# Substitutions in a minibinder against a STAS/SEC14 domain-containing protein

Target, from Campylobacterales: MLTHGLSMGIKRVDEKSFFLSFKAIGTLTHEDYIRITPILDAALAEVKEPKINVFMDISQLEGWEARAVWDDFKIGLKYKFKFNKIAIYGHHALVDYGVKIASWFMSGEIKQFENRNEALRWING

Starting binder: MSPKERFIEIAKKLGLSDEEIQKILENPDENPEIMVDLLPKLGQASPEERRELLEYLYRLVYKKQ

A model of the two together, with the target as the first chain:
């Protein structure tokens, strides 16, 4: 019975491409990001110029601690030119605002979806 | 103008105090509240200013040079 957390899956699709899946539950903390960040960085470091597709399930997200907001932004900052498609399943006001900010300087596409399978089909299309 | 001086110039334009700017320059990871406050203010900057500010933040956080 998980009250909060950020789980991550990583799949290498081909020589340069990765599929990342995240599920956010409750109010995310700095510790939630500490658990996943080294694993993410190590996997992506296998490729010099990775191409990254992301699925984010925020349907059970309630919010972030301030430090966790900064942690999340830092991941975006580190890989901002390597994101291809980011599909977000669910809705949260802070995520809507963050999507707007990211759209100002990311080369990839970010879309929000109310249907999980639609989000996954968009990433694969 | 150096990238550091340009960052300071843009940050002042966006309304950050000298103290806030100094704290960001020293260690942004120790000042997450300031960083969270800065993010929405980027909307007031030009696209070029946003890019310049974010490139310097990247250097500050990940390259530390």
């Amino acid at each position: 019975m998980l009250t909060h957390g950020l789980s991550m899956g990583i799949k290498r699709v081909d020589e340069k491409s990765f599929f990342l899946s995240f599920k956010a539950i409750g109010t995310l903390t700095h510790e939630d990001y500490i658990r996943i960040t080294p694993i993410l960085d190590a996997a992506l470091a296998e490729v010099k110029e990775p191409k990254i597709n992301v699925f984010m399930d925020i349907s059970q997200l309630e919010g972030w601690e301030a430090r966790a907001v900064w942690d999340d932004f830092k991941i975006g900052l580190k890989y901002k030119f390597k994101f291809n498609k980011i599909a977000i399943y669910g809705h949260h006001a802070l995520v809507d605002y963050g999507v707007k900010i990211a759209s100002w300087f990311m080369s990839g596409e970010i879309k929000q979806f109310e249907n999980r399978n639609e989000a996954l089909r968009w990433i694969n299309g | 103008m150096s990238p550091k001086e340009r960052f300071i110039e843009i940050a002042k334009k966006l309304g950050l105090s000298d103290e806030e700017i100094q704290k960001i320059l020293e260690n942004p990871d120790e000042n997450p509240e300031i960083m969270v406050d800065l993010l929405p203010k980027l909307g007031q900057a030009s696209p070029e200013e946003r890019r310049e500010l974010l490139e310097y933040l990247y250097r500050l956080v990940y390259k530390k040079q």

The site is mostly helical. Target Trp70, Phe73, Tyr97, Trp104 and Phe105 offer aromatic surface, bordered by positively charged Arg67, Lys74, Lys78 and Lys80. The binder meets it with helices 3 and 4 and the loop before helix 3. All structures and binding outcomes here are computed, not measured.

## Mutant 1

Following glycine 43 to lysine and tyrosine 62 to histidine, predicted binding is far worse than for the starting baseline. Binder Tyr62 hydrogen-bonds to the target's Lys74 backbone and lies against Lys74, Leu77 and Lys78; the shorter histidine keeps no steady contact. Lys43 reaches target Tyr97. Losing the tyrosine plausibly hurts, though neither substitution is isolated.

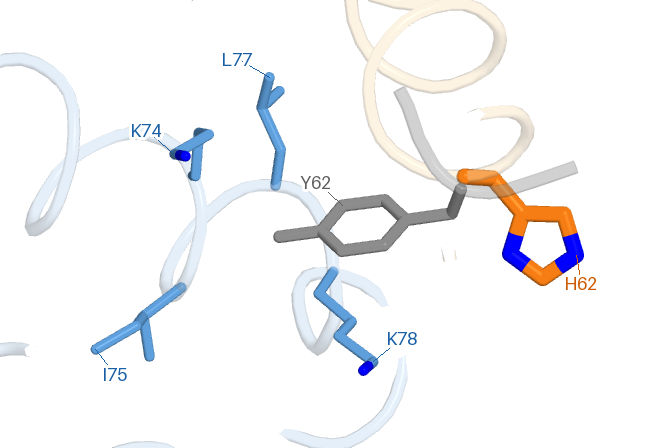
Tyrosine 62 (gray) to histidine (orange), beside target Lys74, Leu77 and Lys78 (blue). These views use one predicted model apiece and draw its polar contacts as dashes; a bond that most other predictions lack is treated as absent in the text.

## Mutant 2

With proline 40 to isoleucine and glutamate 55 to alanine, the binder appears to bind more tightly in the model. Ile40, in helix 3, keeps proline's packing and backbone hydrogen bond with target Tyr97, while Ala55 gives up a salt bridge to target Lys80. Removing a proline may steady the helix, but the contacts do not explain the gain. Both enter the baseline.

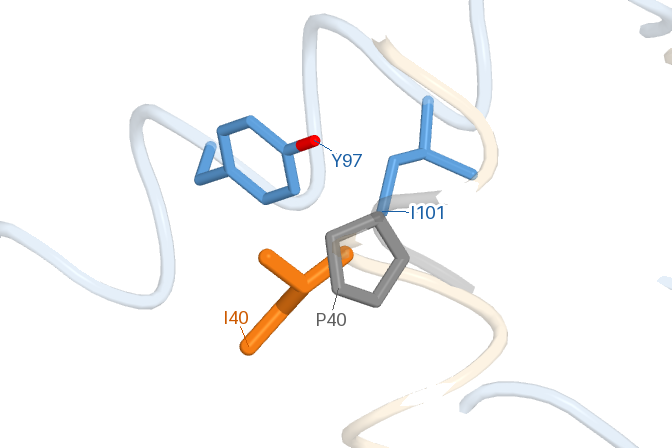
Proline 40 to isoleucine, with target Tyr97 and Ile101.

## Mutant 3

With proline 28 to leucine, glutamate 33 to aspartate and leucine 39 to glutamine in place, the binder is predicted to underperform the baseline badly. No reliable bound structure emerges. Binder Leu39 rests on target Trp70 and Phe73, where a polar amide may fit poorly.

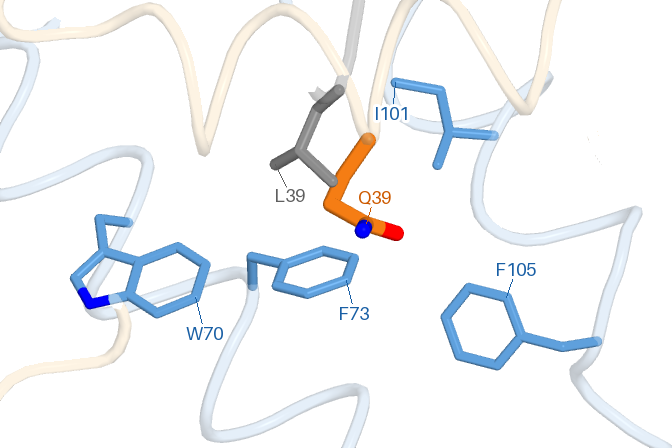
Leucine 39 to glutamine, laid onto the earlier pose near target Trp70 and Phe73.

## Mutant 4

For glutamate 33 to arginine, leucine 39 to arginine and arginine 50 to lysine, the modelled interface is likely far worse than the baseline's. Arg39 forms a salt bridge with target Asp72 and a hydrogen bond to the Val69 backbone. However, binder Ile40 loses target Tyr97, and position 50 shifts from target Trp104 to Met106. The new bonds may not repay placing a charge among aromatic rings.

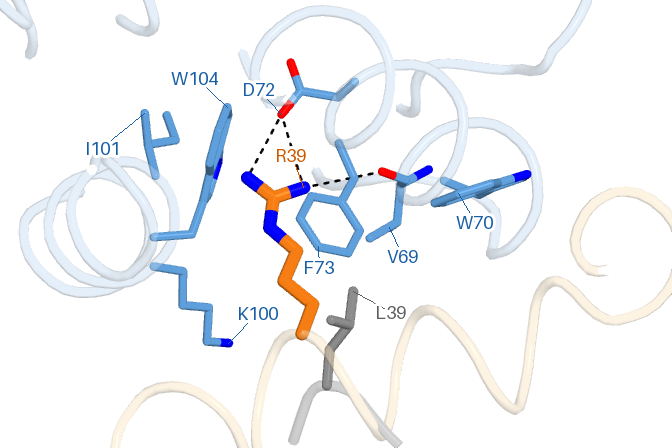
Leucine 39 to arginine, with target Val69, Asp72, Phe73 and Trp104.

## Mutant 5

Following aspartate 29 to methionine, proline 32 to asparagine and arginine 50 to glutamine, the target is expected to be bound far less well. The placement becomes uncertain. Methionine cannot reproduce the loop aspartate's hydrogen bond to target Trp70 or salt bridge to Lys74. Binder Pro32 and Arg50 also touch the target, so the cause remains open.

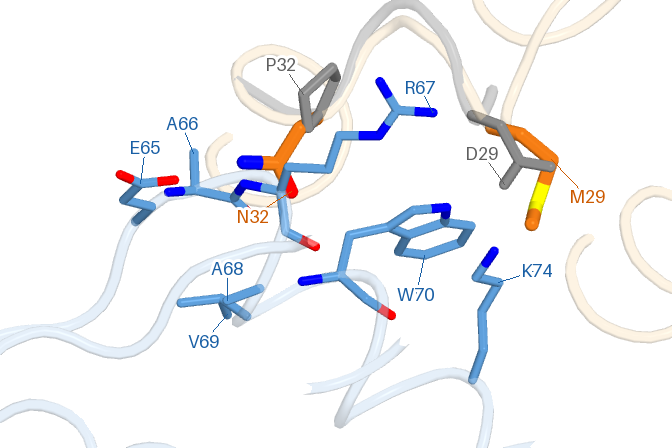
Aspartate 29 to methionine and proline 32 to asparagine, overlaid on the earlier pose near target Arg67, Trp70 and Lys74.

## Mutant 6

With leucine 39 to isoleucine alone, predicted binding tightens. The side chain keeps target Phe73 and trades Trp70 for Ile101, while binder Leu54 gains target Trp104. Size and hydrophobicity are unchanged, so branching nearer the backbone probably fits this patch better. Ile39 joins the baseline.

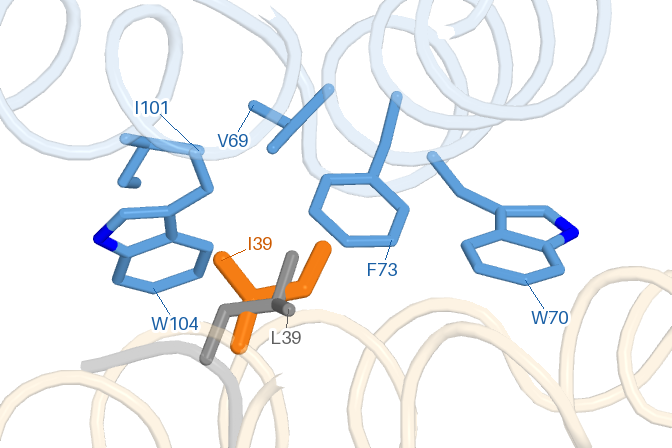
Leucine 39 to isoleucine, among target Trp70, Phe73 and Ile101.

## Mutant 7

With serine 17 to threonine, arginine 51 to glutamate and lysine 64 to glycine in place, the binder outperforms the baseline in the prediction. Loop positions 17 and 64 have no steady target contact before or after. Glu51, in helix 4, makes a salt bridge with target Lys80 that arginine cannot, the likeliest explanation, though not isolated. All three are carried forward.

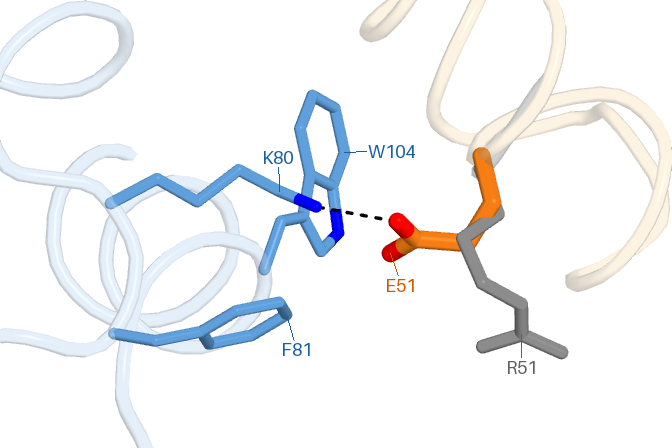
Arginine 51 to glutamate, near target Lys80, Phe81 and Trp104.

## Mutant 8

For isoleucine 40 to tyrosine, the computed interface is about equal to the baseline's. The backbone hydrogen bond to target Tyr97 persists, the new ring leans on that residue, and binder Glu30 pairs with target Arg67. These additions bring no clear benefit, and Ile40 stays.

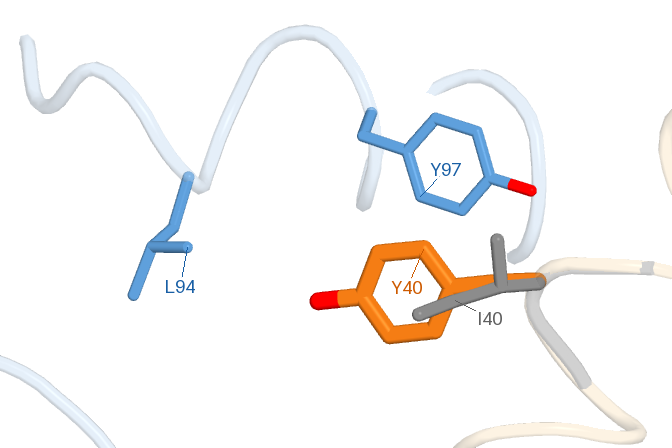
Isoleucine 40 to tyrosine, beside target Leu94 and Tyr97.

## Mutant 9

Following tyrosine 58 to phenylalanine, the target is predicted to be bound about as well as before. Either ring, projecting from helix 4, covers target Leu77 and Lys78, suggesting the hydroxyl is dispensable. The baseline keeps Tyr58.

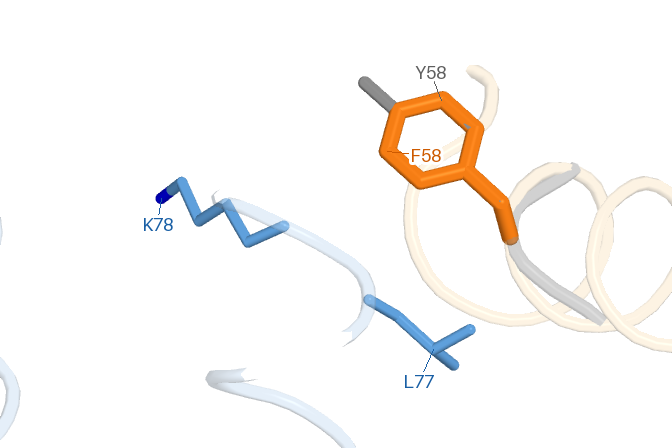
Tyrosine 58 to phenylalanine, against target Leu77 and Lys78.

## Mutant 10

With glutamate 33 to glutamine and isoleucine 39 to asparagine, the modelled binder appears to bind less tightly. Asn39 retains target Phe73 but loses Ile101, and Gln33 only grazes target Ala66. A polar side chain on the hydrophobic patch is the more plausible cost.

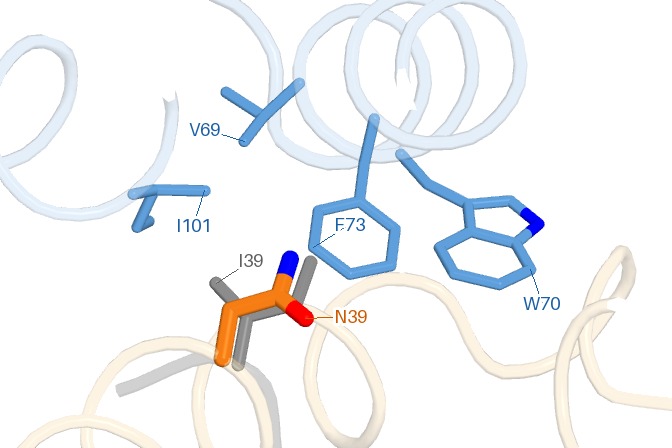
Isoleucine 39 to asparagine, with target Phe73 and Ile101.

## Mutant 11

With isoleucine 40 to valine in place, the binder roughly matches the baseline's predicted binding. Valine touches target Tyr97 and preserves the backbone hydrogen bond. As with tyrosine, side-chain size seems to matter little here. Ile40 remains.

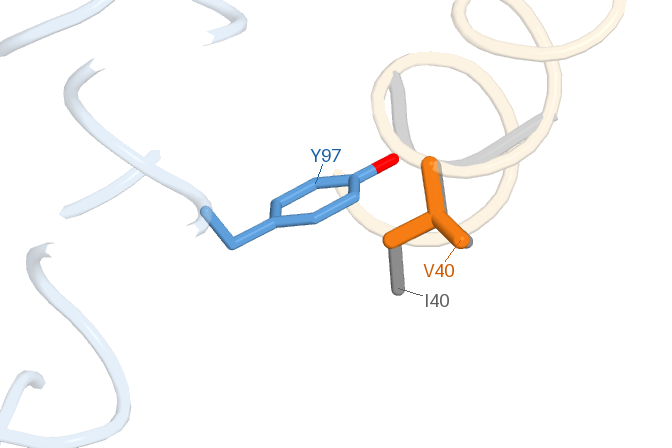
Isoleucine 40 to valine, next to target Tyr97.

## Mutant 12

For isoleucine 39 to proline and leucine 57 to phenylalanine, the predicted interface is likely much poorer than the baseline's. Pro39 still meets target Phe73 and Ile101, and Phe57 settles on target Leu77. Yet binder Asp29 loses its backbone hydrogen bond to target Arg67, and binder Glu33 leaves target Ala66. Proline may distort helix 3, or the larger ring may crowd the fold.

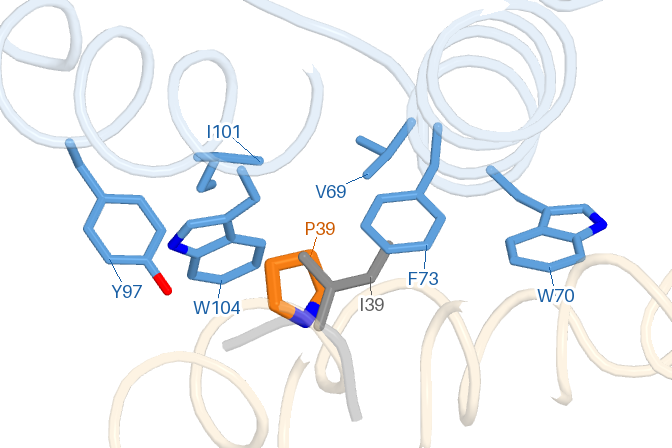
Isoleucine 39 to proline, among target Trp70, Phe73 and Ile101.

## Mutant 13

Following isoleucine 40 to proline and glutamate 51 to arginine, expected binding falls below the baseline. Both restore starting residues. Pro40 touches target Tyr97 without the hydrogen bond, and Arg51 forfeits the salt bridge to target Lys80. Either loss could contribute.

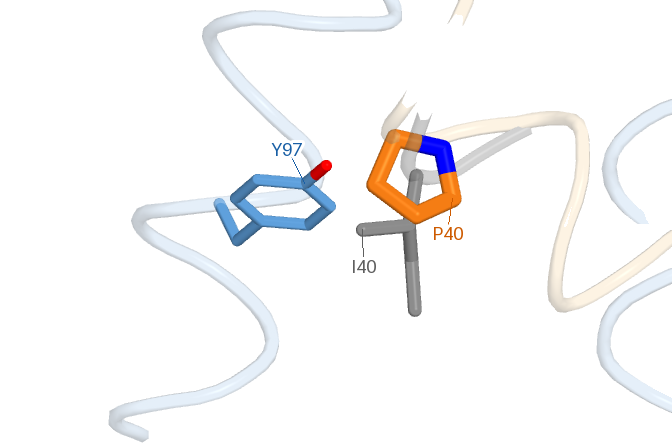
Isoleucine 40 to proline, by target Tyr97.

## Mutant 14

With asparagine 31 to histidine, glutamate 33 to aspartate and isoleucine 40 to proline, the binder appears about as tight in the model. None of the new residues holds a steady contact, so their links to target Ala66 and Tyr97 seem expendable. Pro40 is tolerated here with Glu51 present, which points toward Arg51 as the previous mutant's problem. The baseline is unchanged.

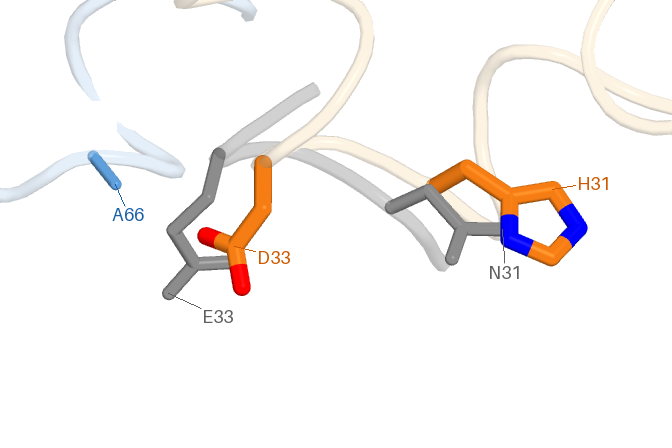
Glutamate 33 to aspartate and asparagine 31 to histidine, with target Ala66.

## Mutant 15

With isoleucine 39 to tyrosine, isoleucine 40 to valine and glutamate 51 to arginine in place, the binder is predicted to fall far short of the baseline. Tyr39 keeps target Phe73 but exchanges Ile101 for Tyr97, and Arg51 again loses target Lys80. Valine alone is neutral, so the bulky ring, the charge reversal or both are probably responsible.

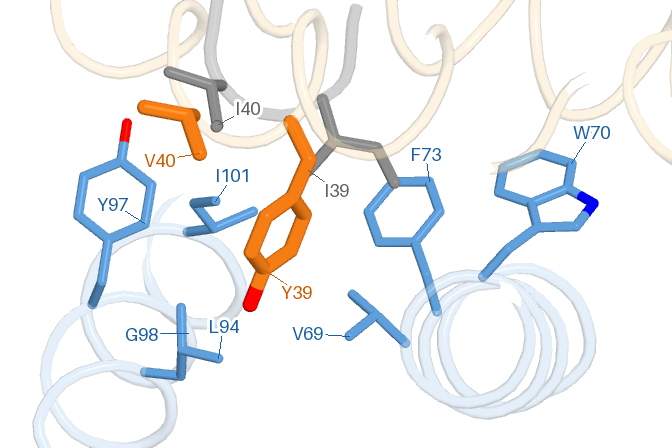
Isoleucine 39 to tyrosine and isoleucine 40 to valine, near target Phe73, Tyr97 and Ile101.

## Mutant 16

For glutamate 33 to tryptophan, leucine 42 to phenylalanine and glycine 43 to alanine, the computed interface is likely far worse than the baseline's. The model finds no dependable binding position. All three enlarge helix 3 residues, which face target Ala66 at position 33 and Trp104 at 42 and 43, so crowding is a possible cause.

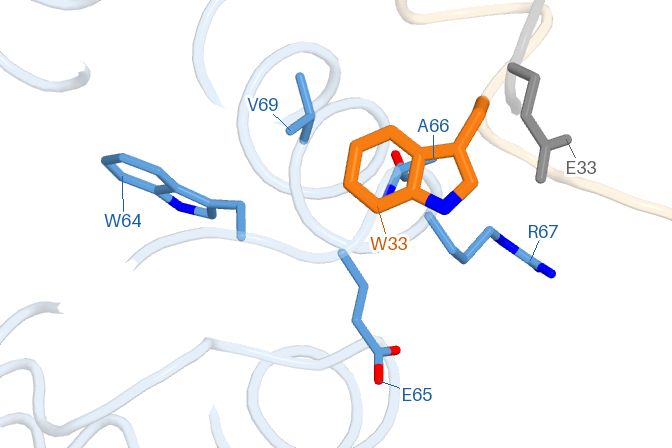
Glutamate 33 to tryptophan, superimposed on the earlier pose near target Glu65, Ala66 and Arg67.

## Mutant 17

Following proline 32 to isoleucine and glutamate 33 to lysine, predicted binding stays about level with the baseline. Ile32 keeps target Ala66 and Arg67 and adds Trp70, while Lys33 has no steady contact and binder Ile39 slips off target Ile101. Gains and losses may cancel, and neither substitution is kept.

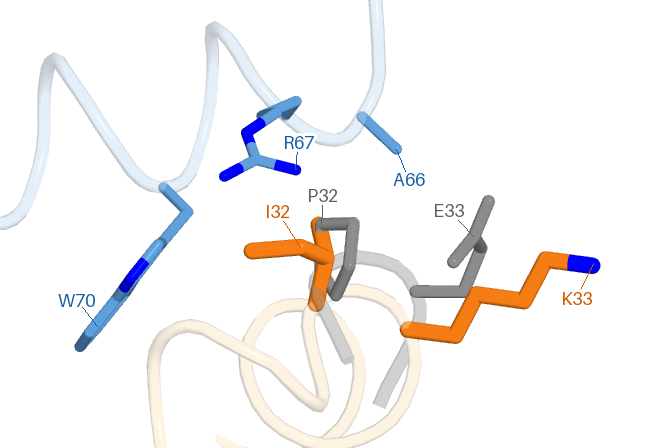
Proline 32 to isoleucine and glutamate 33 to lysine, with target Ala66, Arg67 and Trp70.

## The resulting design

The best design is mutant 7, carrying Thr17, Ile39, Ile40, Glu51, Ala55 and Gly64. Its interface is confidently modelled, and its predicted binding is far better than the starting binder's.

Final binder: MSPKERFIEIAKKLGLTDEEIQKILENPDENPEIMVDLIIKLGQASPEEREELLAYLYRLVYKGQ

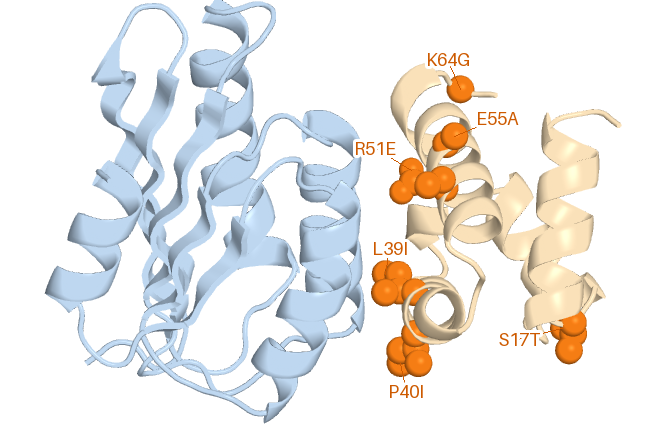
The final complex, target pale blue and binder pale orange, with side chains that differ from the start as orange spheres.

## What this target wants

The predictions favor a hydrophobic center with polar bonds at its edges. The clearest preference is binder Ile39 against target Phe73 and Ile101. Around it, the design retains binder Val36, Leu42, Leu54 and Val61 as nonpolar partners for the target's helices.

At the edges, the predictions favor binder Glu51 opposite target Lys80, Asp29 toward target Trp70 and Lys74, and Tyr62 reaching the target's Lys74 backbone, although each is changed only alongside other substitutions. Binder position 58 accepts tyrosine or phenylalanine, and position 40 accepts isoleucine, valine or tyrosine.

On the same combined evidence, the predictions argue against polar, charged, aromatic or proline residues at binder position 39, against arginine at 51, and against enlarging several helix 3 residues at once. Extra contacts alone do not ensure better predicted binding.